# Designing an antibody Fv against a Zobellviridae coil containing protein

The target is a coil containing protein from unclassified Zobellviridae.

Target sequence: MSTVYILNRTRLIGENLEMHTRSTQAVCTELDIAHREMMERVADEIGRLARKGAREIYTTPLASNGNGIVIHYDDDEGVPMECYYQISTRELISE

Starting Fv, with its heavy (H:) and light (L:) chains each numbered sequentially: VH: QVQLQESGPGLVKPSETLSLTCAVSGHSISDVPRWGWIRQPPGRGLEWIGSIFLGEFPDTNPSLKSRATISVDTSKNQFSLKLNSVTAADTAVYYCARYKLSRSATDYWGQGTLVTVSS VL: DIQLTQSPSFLSASVGDRVTIICRASQGINGFLAWYQQKPGKAPKLLIYAAKKLQSGVPSRFSGSGSGTEFTLTISSLQPEDFATYYCQQSYNWPLTFGQGTKVEIK

This is the structural model for those sequences.
């Protein structure tokens, strides 16, 4: 059995932040690779948000195990927003 | 619009498992990232039990010492609480909850269901 | 765990009064604070989220302020329907925690 690490991004959308979109960003064979991919994409997302006028941008852990990051920000109208990156662990079934 | 409704036995014997289900209507559970449970002993304050993020990532109150399990059934648009090894201290009104953001306020509450733990 | 202490625990006020309730956190919570109103026999109702944002459908006489470790809920002109218990709640870190509540009675 082999373990894979799936990096997902979730963005909140819609009125009152009641909806979200989720997309797979990477599938990795090593956890440290998944962490590196996560950190690079978090940095890119922070840059994108800042260019779009987001304010008060910061991150917190999504969980205590280090396998997720929440980007917090206020949009250009002062509405609090979140974007999540998380690493899921799955077993690769190949047999 | 969005409604949350708790269901389950109102009376549970000590040492047994408390089981509750929250039926969600007006919204798909899959469209909102976090759902959870909060309880209130009669005449007392509110206590967070736990939540589940994206149906996969539970967080529970350490004060419950791993007795609480939260799960999601997306096909039924429901989520559930199991609290094992209950005592009289677990007697409370139990609320299911929807979170506005992953780490923010509860914007929708169920009506609450009283669960009494008694012989 | 992040402890929230509300003051006062109980107050009595007249219709039209300005009412102020304070929530103090044991550490900084970066504005991850909500205020709820609970009437007897009912589920809590969200009033304020993100320390200062008014929830949709909540009357404008309710407002929130504060940052860091000290937060305030203000009712600018108390109405008879505001008789309730008020709770603050932090969502900065796990476990999520609530203040002990402030019971407001109207004279």

All structures and outcomes here are computed rather than measured, and real binding may differ.

## The heavy-chain loops and the light-chain edge

The first variant is H:E56I + H:S102Y. In the starting design, our first reference, H:E56 forms a salt bridge with target R90, while H:S102 hydrogen bonds to target E82 and Y84. With these substitutions, predicted affinity falls. The variant has no reliable docked structure, so the lost charge and the added bulk both remain possible causes.

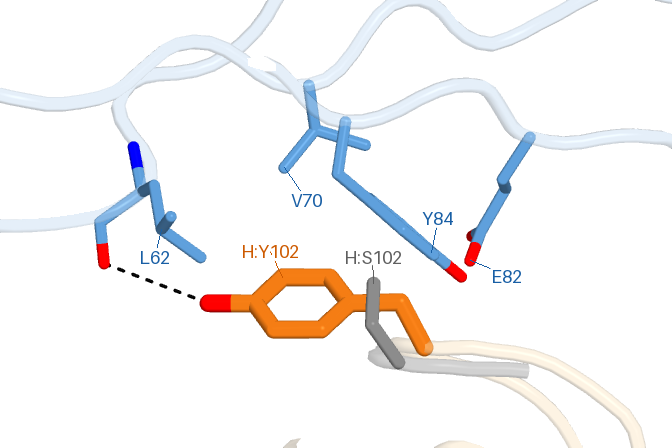
H:S102Y near target L62, V70, E82 and Y84, with the old side chain in gray, the new one in orange and target residues in blue. In every panel, a dashed line is a polar contact in that particular model; some don't hold up in repeat predictions, and the text doesn't count them.

Next comes H:R34Y + H:P58V + L:N30R + L:F32L. H:R34 grazes target L62, H:P58 has no stable contact, L:N30 brushes target Y58, and L:F32 rests against target Y58 and H72. This variant is predicted to bind far better and becomes the reference.

L:R30 now lies against target Y58, and L:L32 keeps both of the phenylalanine's partners. Nearby, L:Y92 gains contact with target T60, and L:W94 with target P61 and L62. Contacts at the two heavy-chain positions hardly change. A closer light-chain fit is a plausible reason, though no single substitution can take the credit.

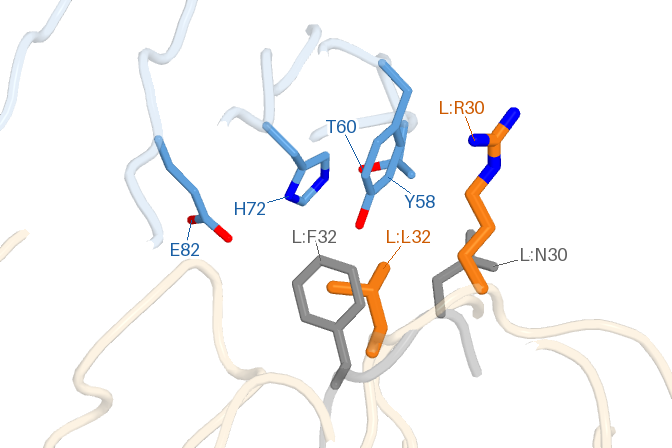
L:F32L and L:N30R beside target Y58, T60, H72 and E82.

H:S102M replaces a serine that now touches target V70 and hydrogen bonds to target E82. The sequence containing it is expected to bind more loosely. Methionine lies against target V70, E82 and Y84 and keeps the backbone hydrogen bond, but loses the side-chain one. The extra packing apparently does not make up for replacing a small polar group beside a carboxylate.

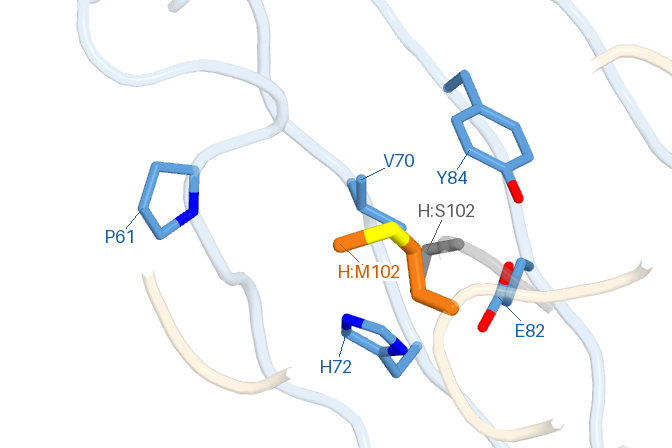
H:S102M among target P61, V70, H72, E82 and Y84.

In L:L32F + L:W94Y, the outgoing leucine contacts target Y58 and H72, and the tryptophan covers target P61 through S64. Computed affinity drops sharply. L:F32 sits against target P80 instead, L:Y94 finds no lasting partner, and H:D59 loses its hydrogen bonds to target S64. The smaller tyrosine may be unable to cover the same stretch, but the two effects are not separated.

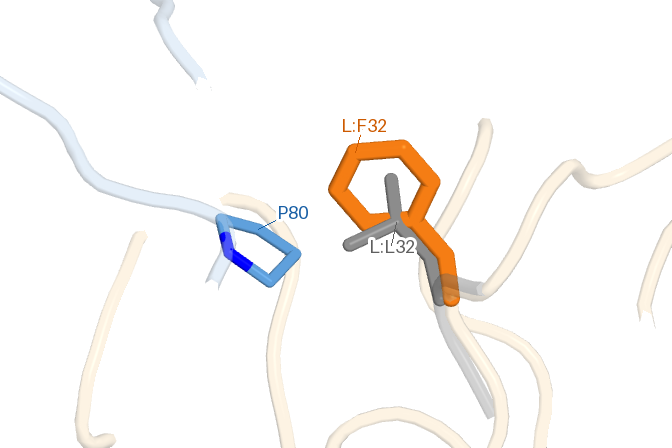
L:L32F near target P80, with the old binder laid onto the new pose.

## The target's P61–S64 stretch and the neighboring strands

H:D59L exchanges the aspartate that hydrogen bonds to target S64 for a nonpolar side chain of similar size. The variant binds better in the prediction and is the new reference.

The binder shifts, and H:L59 settles against target P61, L62 and A63. Target S64 finds new partners in the backbones of H:V58 and H:T60. H:L101 gains target L12, while CDR-H3 gives up some contacts with target E82 and H:R98 loses its salt bridge to target E18. The likely benefit is that leucine covers a nonpolar patch while the main chain takes over the hydrogen bonding.

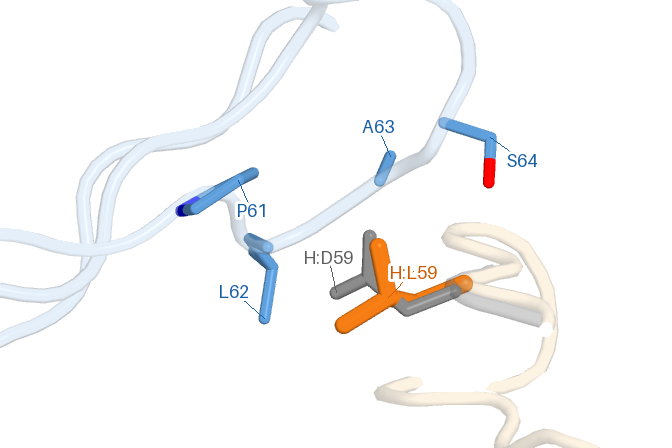
H:D59L beside target P61, L62, A63 and S64, with the old binder laid onto the new pose.

L:L32F is now tested alone, at a leucine that only skims target Y58. The sequence containing it is predicted to bind about as tightly, so leucine stays. The ring reaches target Y58 and P80, while H:L101 loses target L12. Either side chain seems acceptable here. That casts suspicion on L:W94Y in the earlier pair, although the pose has changed since.

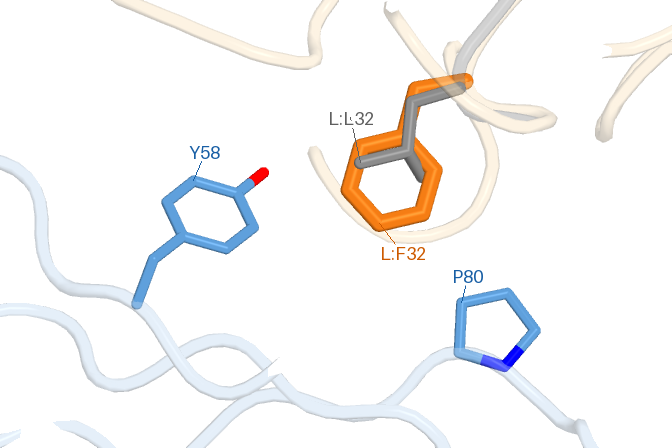
L:L32F next to target Y58 and P80.

The next variant combines H:F57L + H:L101Y + H:S102T + L:L32F. H:F57 spans target L62, A63, Q86, I87 and S88, and H:L101 contacts target L12, L17 and Y84. H:S102 lightly touches target E15 and E82, as L:L32 does target Y58. With all four, modelled affinity falls steeply.

H:L57 picks up target N67 but no longer reaches I87 or S88, and H:T60 loses its bond to target S64. H:Y101 trades target Y84 for E15, and H:T102 hydrogen bonds to target E82 and Y84. A weakened CDR-H2 grip may outweigh the new CDR-H3 contacts.

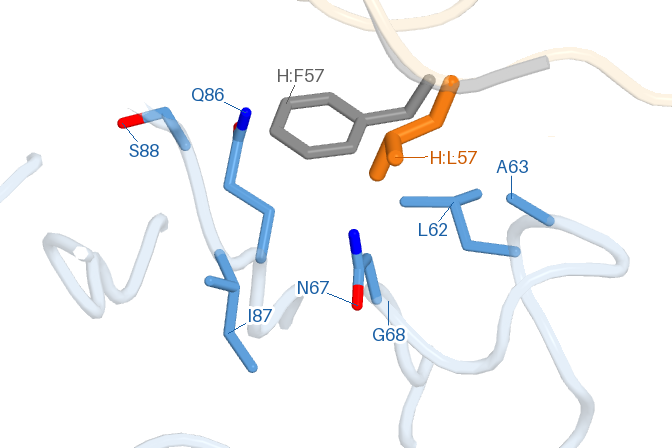
H:F57L among target L62, A63, N67, Q86, I87 and S88.

H:V32D + H:F57L + H:S102N + H:R103K changes the same phenylalanine and serine, along with two residues that have no regular contact with the target. This variant is expected to bind much worse. Its placement is too uncertain for contacts to explain why, though it shares H:F57L with the previous variant.

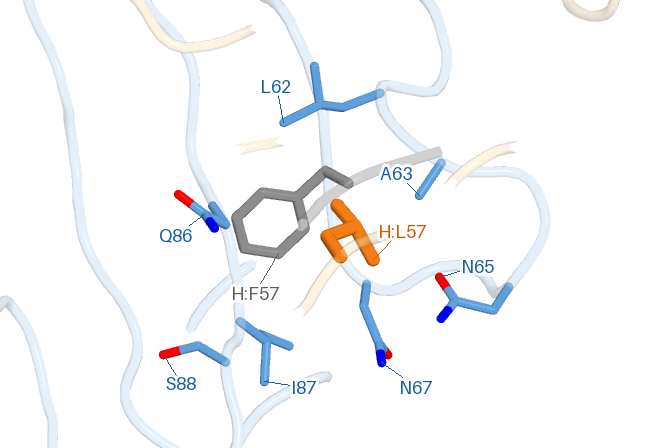
H:F57L with target L62, A63, N65, N67 and Q86 through S88.

H:L59Y puts an aromatic ring where leucine meets target P61, L62 and A63. The resulting sequence is predicted to bind far more loosely. The tyrosine holds no stable contact and the binder moves, separating H:E56 from target S88 and H:F57 from target L62. This site seems to suit a compact nonpolar side chain, and tyrosine is probably too large.

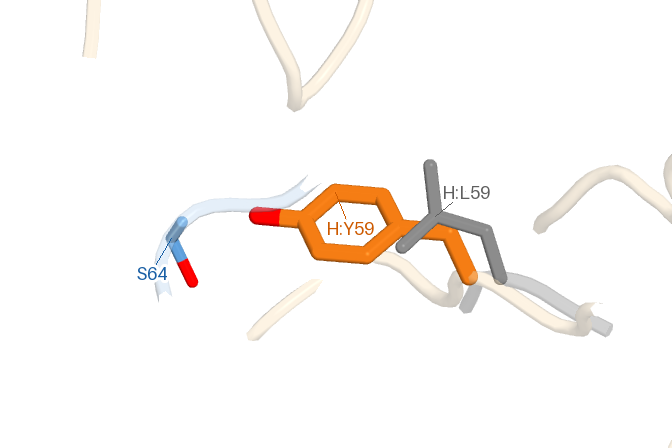
H:L59Y near target S64, with the old binder laid onto the new pose.

H:L101G + L:R30N shortens two side chains. The leucine contacts target L12, L17 and Y84, while the arginine hydrogen bonds to the backbone of target E56 and pairs with target D74. Predicted affinity stays about where it was, and the reference is kept.

Glycine just brushes target L17, and asparagine still touches target E56 but makes neither polar interaction. H:S102 gains a hydrogen bond to target E82. Either the lost contacts matter little, or the changes offset each other.

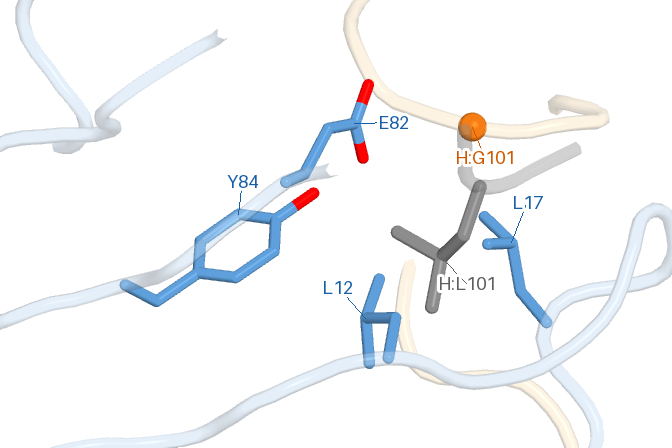
H:L101G near target L12, L17, E82 and Y84.

## CDR-H2 and the target's Q86–R90 strand

H:F57I + L:W94Y alters the phenylalanine that bridges target L62 and A63 to Q86 through S88, plus a tryptophan that now only grazes target P61. The variant is computed to bind far worse.

Isoleucine retains only target L62 and Q86, and L:Y94 remains at the fringe. The pose shifts, and H:V58 and H:T60 lose their backbone bonds to target S64. A branched aliphatic side chain may be a poor stand-in for the flat ring, but L:W94Y has also appeared in a large loss before.

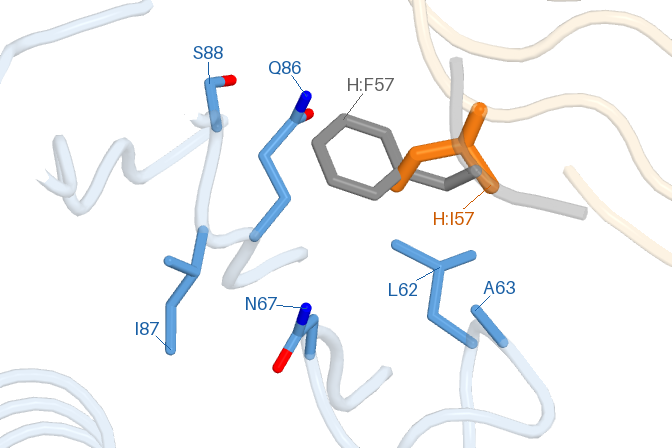
H:F57I among target L62, A63, N67, Q86, I87 and S88.

H:S30D + H:F57L pairs a change at that bridging phenylalanine with one at a serine that has no consistent target contact. The sequence containing both is expected to bind much more loosely.

H:D30 also stays clear of the target, while H:L57 holds only target L62. The binder again moves and loses its backbone bonds to target S64, even as H:S102 gains bonds to target E82 and Y84. Losing the ring is the likelier cause, though an effect of the added charge cannot be excluded.

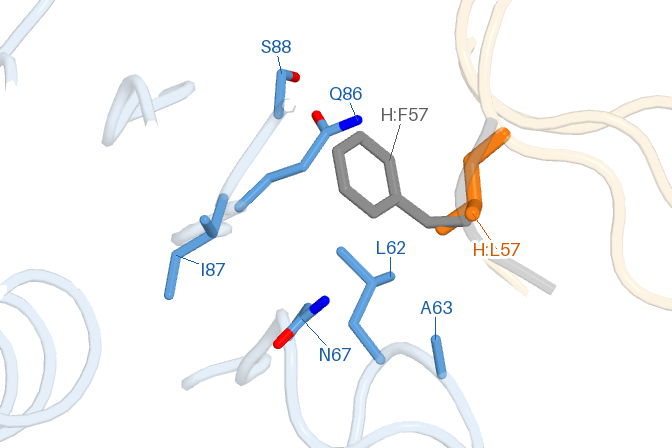
H:F57L beside target L62, A63, N67 and Q86 through S88.

H:E56D keeps the negative charge but removes one methylene from a glutamate that hydrogen bonds to target S88 and forms a salt bridge with target R90. With this substitution, predicted affinity falls sharply. No dependable pose emerges, so the reason is an inference: the carboxylate probably needs glutamate's full length to reach its partners.

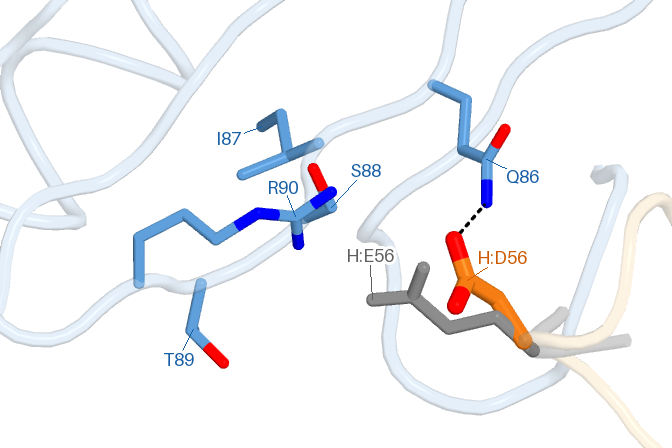
H:E56D alongside target Q86, I87, S88, T89 and R90.

H:E56I + H:L59I + H:R103N + H:S104P replaces that same glutamate, the leucine lying on target P61 through A63, and two CDR-H3 residues without steady partners. The variant binds far worse in the prediction, and its position on the target is unresolved. Removing the carboxylate fits the earlier losses at this position, but isoleucine's branching or proline's rigidity could also contribute.

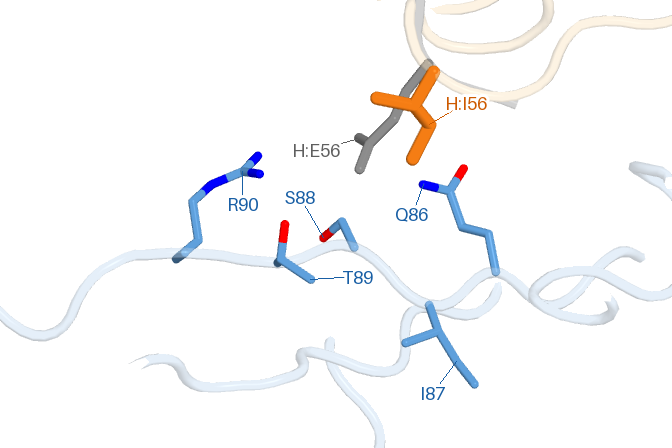
H:E56I alongside target Q86 through R90.

## CDR-H3 and CDR-L3

In H:S104Q + L:N93T, the serine has no lasting target contact and the asparagine only skims target T60. Binding is predicted to be about as tight as before, and neither substitution is kept. H:Q104 just reaches target E82, and L:T93 brushes target T60. Such marginal polar contacts probably add little.

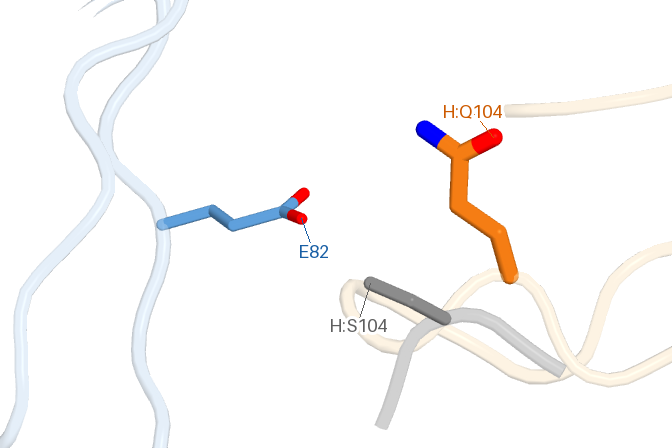
H:S104Q near target E82.

H:K100L + H:L101G changes a lysine that grazes target L17 and the adjacent leucine, which contacts target L12, L17 and Y84. With this pair, predicted affinity rises, and the variant becomes the reference.

H:L100 presses against target L17, H:G101 lightly touches target E82, and H:D31 gains a hydrogen bond to target H20. Leucine is a natural partner for the nonpolar L17, and glycine may give the loop room to adjust. H:L101G brought no gain alongside L:R30N, which points to H:K100L or the combination, but neither is tested alone.

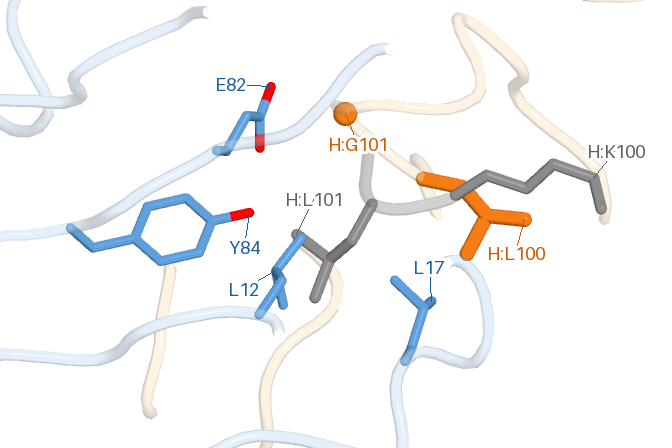
H:K100L and H:L101G near target L12, L17, E82 and Y84.

## The whole interface

This last reference is the best design overall, with a confidently modelled interface and far better predicted binding than the start. It carries H:R34Y + H:P58V + H:D59L + H:K100L + H:L101G + L:N30R + L:F32L.

Final Fv: VH: QVQLQESGPGLVKPSETLSLTCAVSGHSISDVPYWGWIRQPPGRGLEWIGSIFLGEFVLTNPSLKSRATISVDTSKNQFSLKLNSVTAADTAVYYCARYLGSRSATDYWGQGTLVTVSS VL: DIQLTQSPSFLSASVGDRVTIICRASQGIRGLLAWYQQKPGKAPKLLIYAAKKLQSGVPSRFSGSGSGTEFTLTISSLQPEDFATYYCQQSYNWPLTFGQGTKVEIK

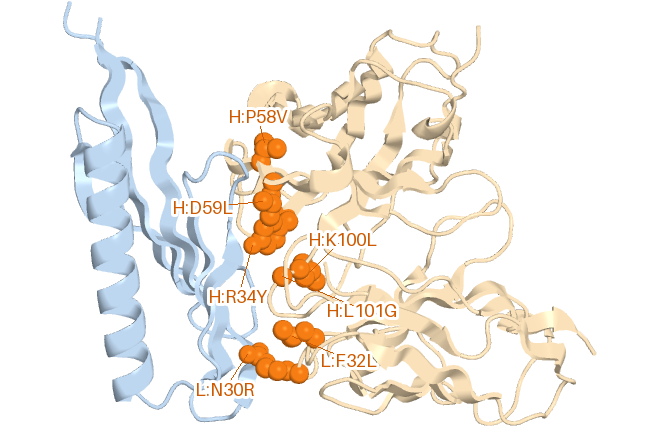
The final complex, with the target in pale blue, the binder in pale orange and the side chains that differ from the start as orange spheres.

The predictions favor a binder anchored by CDR-H2. They prefer the long acidic side chain of H:E56 at target S88 and R90, and the compact nonpolar H:L59 on target P61 through A63, both supported by single substitutions. Between them, the ring of H:F57 links target L62 and A63 to the Q86 strand. Every variant lacking it fares far worse, although each carries other changes too. Backbone hydrogen bonds from H:V58 and H:T60 to target S64 complete the anchor.

Around it, the favored design covers nonpolar surface, with H:V32, H:P33 and H:L100 on target L17, and H:Y34 and H:F53 on target L62 and Y84. The light chain meets target Y58 and P80 and appears more tolerant at L:R30 and L:L32.

The predictions argue against shortening H:E56, putting tyrosine in place of H:L59 or methionine in place of H:S102, and, less directly, replacing H:F57 or L:W94. Extra hydrogen bonds to target E82 do not rescue predicted binding when the CDR-H2 anchor slips.